Reading a nanobody interface, one set of mutations at a time

The target is an NmrA-like domain-containing protein from Mycobacterium, and the binder is a 124-residue nanobody. All structures and changes in binding described here come from computer prediction, not laboratory measurement.

Target sequence: MALSVVGAQVMPDSGYNTAKAAQENLIKNSGRPYSIVRATPFYEFALGLADSATDGDVVRLPPALFRPIAADDVATAVARAAVARPTNAVLEIAGPEAMGMDDFVRLGLAANGDQRRVVTDAQAPYFGAVIDDHTLAPDETATIFATRYSDWIDADSSRRI

Starting design: QVQLVESGGGLVQTGDSLRLSCAASGRTSGLLAMGWFRQAPGKERELVAAIDIALDSTYYADFAKGRFTISRDNAKNMLYLRMSSLKPEDTAVYYCAAGISPDGGTDVEDMNYWGQGTQVTVSS

Residues are numbered sequentially along each chain, not by an antibody scheme. The starting design engages the target with all three CDR loops. In CDR1, Arg27 lies against the target's Asp51 and Arg116 and forms a salt bridge with its Asp114, while Leu32 rests on target Glu44 and Phe45. In CDR2, Ala54 and Leu55 cover target Phe42. In CDR3, Pro102 nestles among target Tyr16, Pro41, Phe45 and Phe127, and Asp103 and Asp110 pair with target Lys20.

Every mutation is in the binder. Each trial is built on and compared with the best design so far, called the template.

Trial 1. With Gly30Asp, Leu32Trp, Ala54Leu and Asp110Tyr in place, predicted binding is far weaker than for the template. The variant has no reliable pose. Larger side chains at 32 and 54 may crowd target Phe45 and Phe42, and Tyr110 cannot keep the salt bridge to target Lys20, but no single mutation can be blamed.

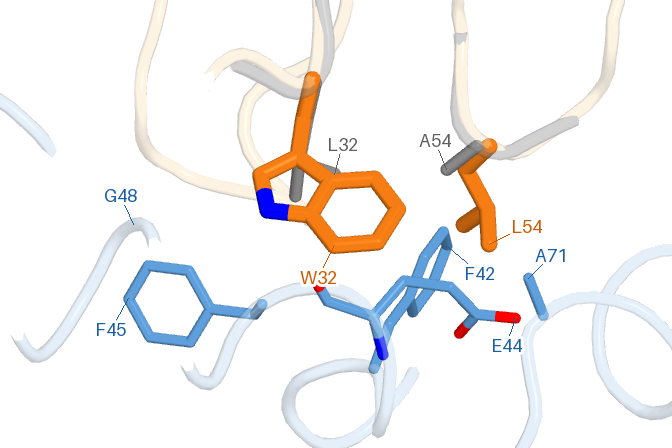
Ala54Leu and Leu32Trp laid onto the template's pose, with old side chains in gray, new ones in orange and target residues, including Phe42, Glu44 and Phe45, in blue. In every panel, a dashed line is a polar contact in that particular model; the text follows the consensus of the predictions, so the two can differ.

Trial 2. The predicted consequence of Leu55Ile, Gly104Asp, Glu109Pro and Tyr113Phe is greatly weakened binding. In the template, Leu55 sits on target Phe42 and Ala71, Gly104 grazes Phe42, Glu109 lies on target Ala19, and Tyr113 makes no lasting contact. Losing a glycine and adding a proline could reshape CDR3, though the model cannot place the variant well enough to tell.

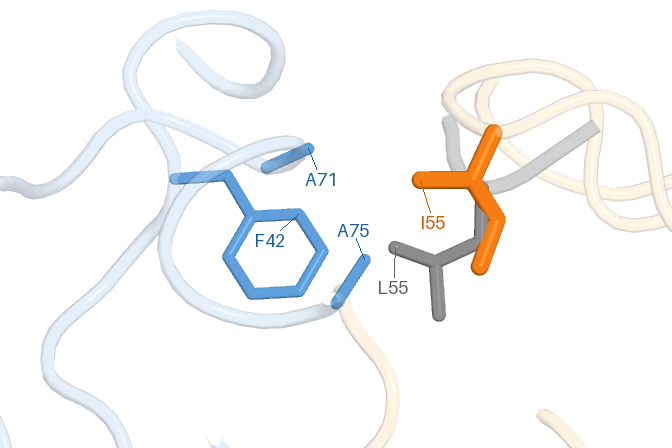
Leu55Ile laid onto the template's pose, beside target Phe42, Ala71 and Ala75.

Trial 3. Carrying Arg27Glu, the binder is predicted to interact far more weakly than the template does. No dependable pose emerges. The mutation puts a negative charge where arginine meets the target's acidic Asp51 and Asp114. Repulsion there probably outweighs any benefit of removing a positive charge near target Arg116.

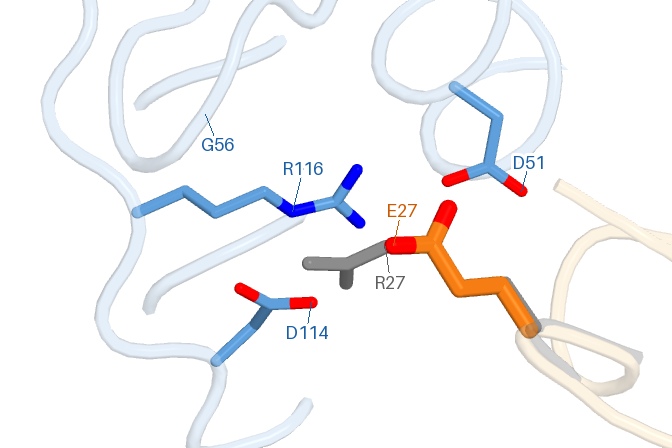
Arg27Glu laid onto the template's pose, near target Asp51, Asp114 and Arg116.

Trial 4. As a variant of the template, Leu32Lys is predicted to be a much weaker binder. Lysine might in principle pair with target Glu44, but the model finds no convincing arrangement. Leucine also covers the ring of target Phe45, a surface likely to suit a charged side chain poorly.

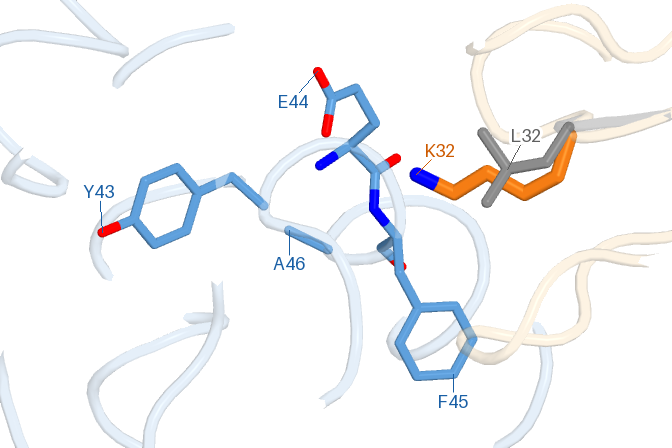
Leu32Lys laid onto the template's pose, beside target Glu44 and Phe45.

Trial 5. Gly30Leu makes predicted binding weaker. Glycine only brushes target Leu47, Gly48 and Asp51, whereas leucine settles on Leu47. Elsewhere, Leu55 reaches target Val74 and Asp110 hydrogen-bonds to target Tyr16. However, Arg27 stops packing on target Asp51 and Arg116, and Ile100 leaves target Ser52. The added bulk seems to cost its neighbors more than it contributes.

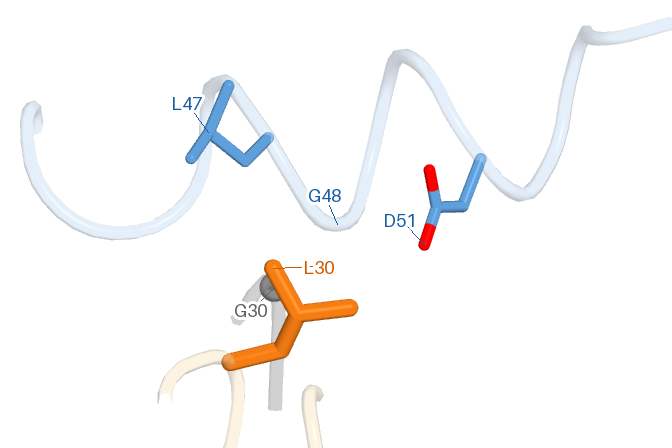
Gly30Leu with target Leu47, Gly48 and Asp51.

Trial 6. Relative to the template, Leu32Gln weakens the predicted interaction. Glutamine stays against target Glu44 and adds a hydrogen bond to its backbone, but gives up the contact with target Phe45. The polar bond apparently does not repay the lost hydrophobic packing.

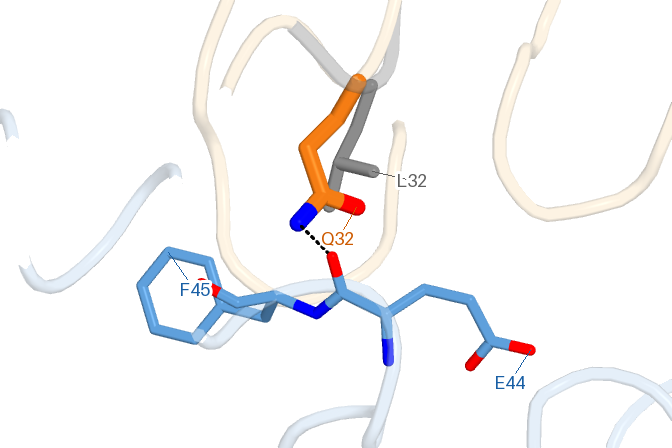
Leu32Gln with target Glu44 and Phe45.

Trial 7. With Ser29Tyr in place, computed binding is weaker than for the template. Serine hardly reaches target Leu47, while tyrosine lies against it and hydrogen-bonds to target Asp114. Yet Arg27 again loses its packing on target Asp51, and Ile100 its contact with target Ser52. As in trial 5, a larger CDR1 residue may be unsettling existing contacts.

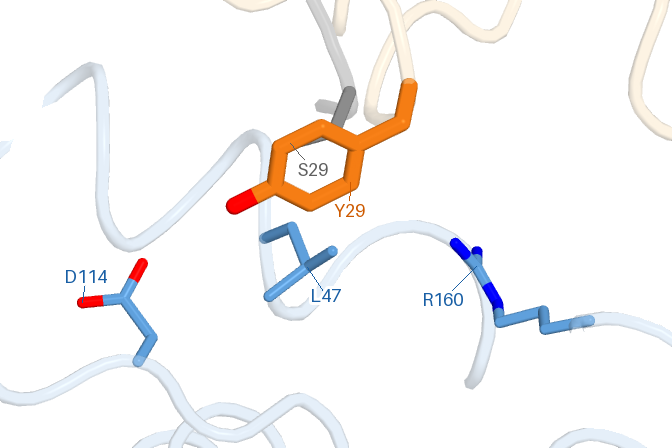
Ser29Tyr with target Leu47, Asp114 and Arg160.

Trial 8. The expected consequence of Ser29Asp, Gly30Ser, Leu32Phe and Asp103Glu is weakened binding. Two lightly engaged positions near target Leu47 change along with two well-connected ones: Leu32 on target Glu44 and Phe45, and Asp103, which bonds to target Tyr16 and Lys20. The new pose is too uncertain to separate their effects.

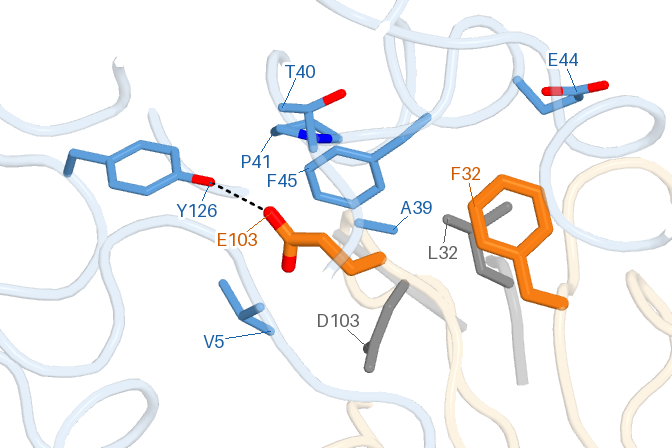
Asp103Glu and Leu32Phe with target residues including Val5, Pro41, Glu44 and Phe45.

Trial 9. Carrying Leu32Gly, the binder forms a far weaker predicted interaction than the template. The side chain that covers target Glu44 and Phe45 is gone, and no trustworthy pose remains. Together with the lysine and glutamine results, this suggests that position 32 needs a nonpolar side chain able to reach Phe45.

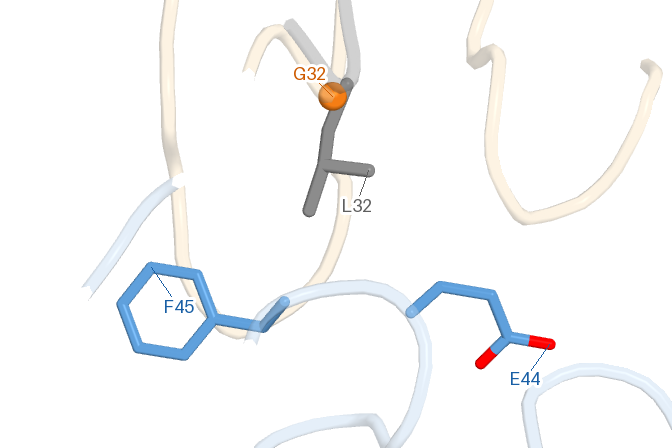
Leu32Gly with target Glu44 and Phe45.

Trial 10. As a variant of the template, Asp52Asn is predicted to be a much stronger binder. Neither residue at this CDR2 position contacts the target consistently, so the effect appears indirect. Nearby, Ala54 gains packing on target Glu44, and Leu55 on target Val74. Removing a negative charge while keeping a similar shape may let the loop settle closer to acidic Glu44. This variant becomes the template.

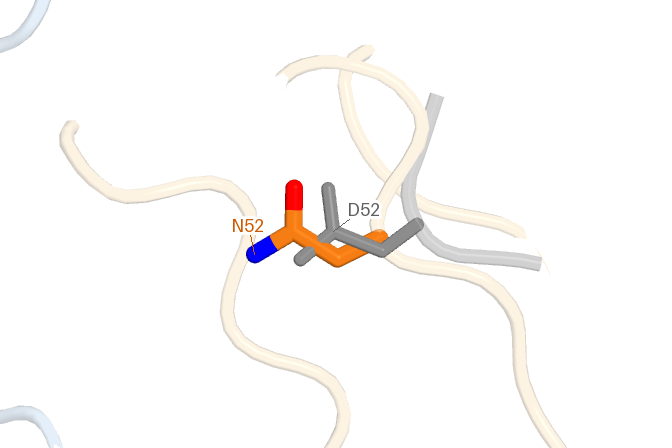
Asp52Asn, with no target residue close enough to be drawn.

Trial 11. Asn52Ile, Ala54Gly, Leu55Ile and Ser101Phe together make predicted binding far weaker. They replace the new asparagine, remove the methyl group lying on target Phe42 and Glu44, and reshape the leucine spanning target Phe42, Ala71, Val74 and Ala75. They also put a ring where serine meets target Tyr16. Any of these could contribute, and the variant cannot be positioned with confidence.

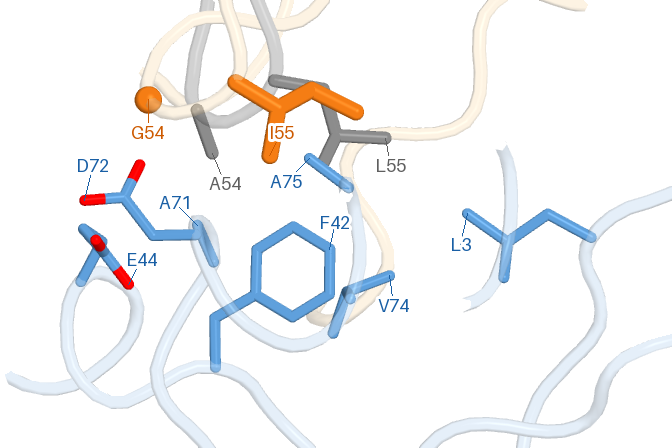
Leu55Ile and Ala54Gly with target residues including Phe42, Glu44, Ala71 and Val74.

Trial 12. Relative to the template, Arg27Lys, Pro102Phe, Gly105Val and Asp107Ser greatly weaken the predicted interaction. No clear pose results. Pro102 is a plausible suspect, since it fits among the target's aromatic rings and forms a backbone-to-backbone hydrogen bond with target Phe42. But Arg27's packing and Asp107's hydrogen bond to target Gln23 are also at stake, so the cause stays open.

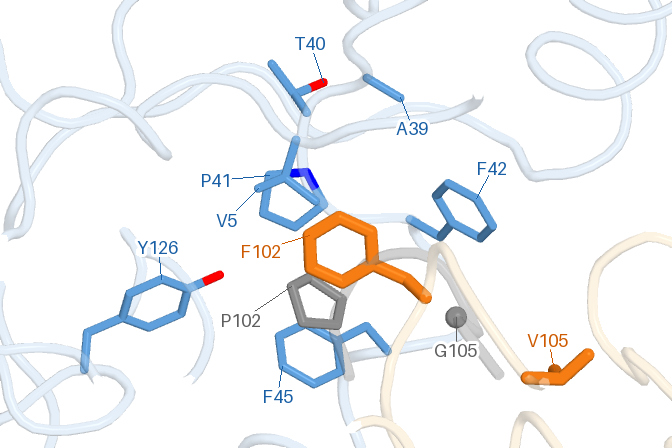
Pro102Phe and Gly105Val with target residues including Pro41, Phe42, Phe45 and Tyr126.

Trial 13. With Ser101Ile in place, predicted binding is far weaker than for the template. Isoleucine lies on target Tyr16 just as serine does, and Asp107 loses its hydrogen bond to target Gln23. These contacts hardly explain so large a drop. A branched side chain next to Pro102 may strain the loop.

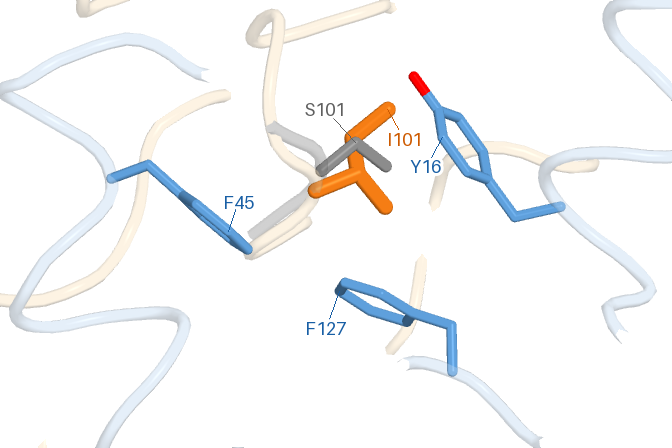
Ser101Ile with target Tyr16, Phe45 and Phe127.

Trial 14. The predicted consequence of Gly30Ser is essentially preserved binding. Serine turns glycine's glancing contacts into packing on target Leu47 and a hydrogen bond to target Asp51. It seems small enough to avoid the disturbance seen with leucine, but the new contacts bring no clear gain, and the template keeps its glycine.

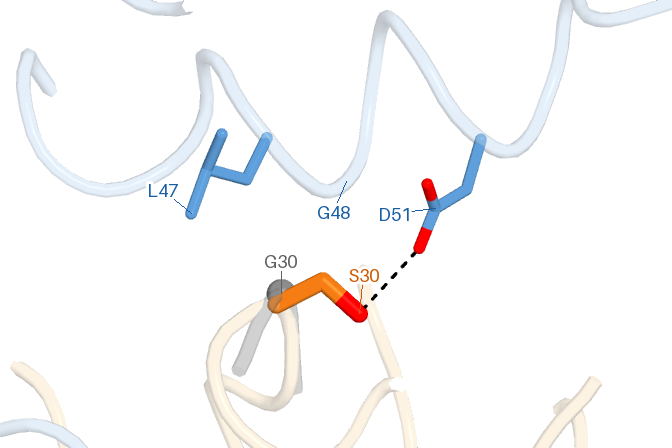
Gly30Ser with target Leu47, Gly48 and Asp51.

Trial 15. Carrying Ser29Leu, Ser101Gly, Gly105Trp and Asp107Leu, the binder is expected to interact more weakly than the template. Leu29 still only skims target Leu47, and Gly101 loosens the contact with target Tyr16, although Trp105 adds a backbone hydrogen bond to that tyrosine. Leu107 trades the bond to target Gln23 for packing on target Ala19, which Glu109 leaves. Asp110 loses its salt bridge to target Lys20. These CDR3 losses may outweigh the gains.

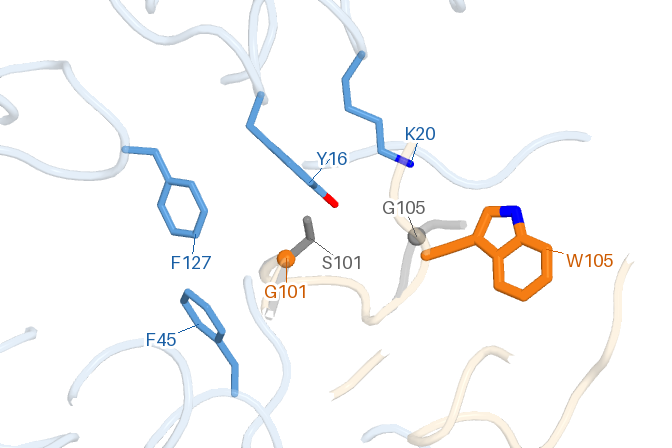
Ser101Gly and Gly105Trp with target Tyr16, Lys20, Phe45 and Phe127.

Trial 16. As a variant of the template, the combination of Gly30Ser, Met34Val, Asp103Ile and Asp107Glu is predicted to be a stronger binder. Ile103 gives up aspartate's bonds to target Tyr16 and Lys20, keeps its packing on target Val5 and Phe42, and extends it to target Leu3 and Ser4. Ser30 repeats its contacts from trial 14, position 34 stays clear of the target, and Glu107 only grazes target Lys20 and Gln23. Since Gly30Ser alone changes little, isoleucine's fit to a largely nonpolar patch is a plausible explanation, though no trial isolates it. All four mutations are kept.

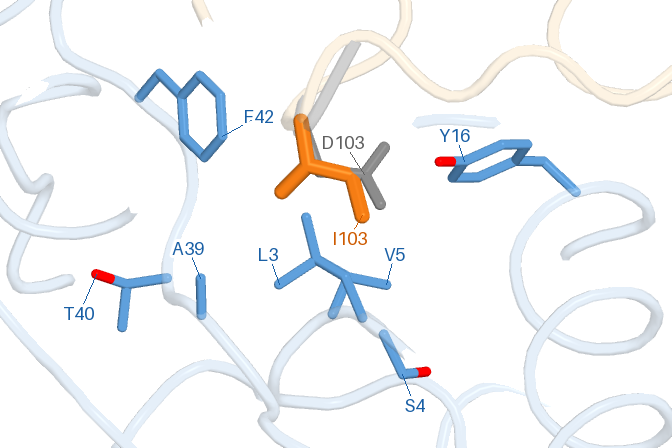
Asp103Ile with target residues including Leu3, Ser4, Val5, Tyr16 and Phe42.

The best design overall comes from trial 16 and carries Gly30Ser, Met34Val, Asp52Asn, Asp103Ile and Asp107Glu. Its interface is modelled with confidence, and its predicted binding is far stronger than that of the starting design.

Final design: QVQLVESGGGLVQTGDSLRLSCAASGRTSSLLAVGWFRQAPGKERELVAAINIALDSTYYADFAKGRFTISRDNAKNMLYLRMSSLKPEDTAVYYCAAGISPIGGTEVEDMNYWGQGTQVTVSS

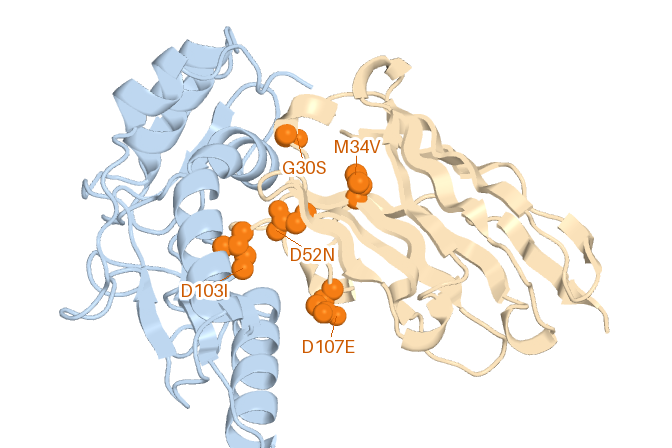
The final complex, with the target in pale blue, the binder in pale orange and side chains that differ from the start as orange spheres.

For this target, the predictions favor a nonpolar center around its Phe42 and Phe45. The binder supplies this with Leu32, Ala54, Leu55, Pro102 and Ile103, of which only leucine at 32 is supported by single mutations. Charged residues flank that center: Arg27 pairs with target Asp51 and Asp114, and Asp110 pairs with target Lys20 and hydrogen-bonds to target Tyr16. The predictions also favor neutral asparagine over aspartate at binder position 52, and small residues at 29, 30 and 101.

They argue against an acid at 27, a polar or missing side chain at 32, and bulk at 29, 30 or 101, even when a larger residue adds contacts of its own.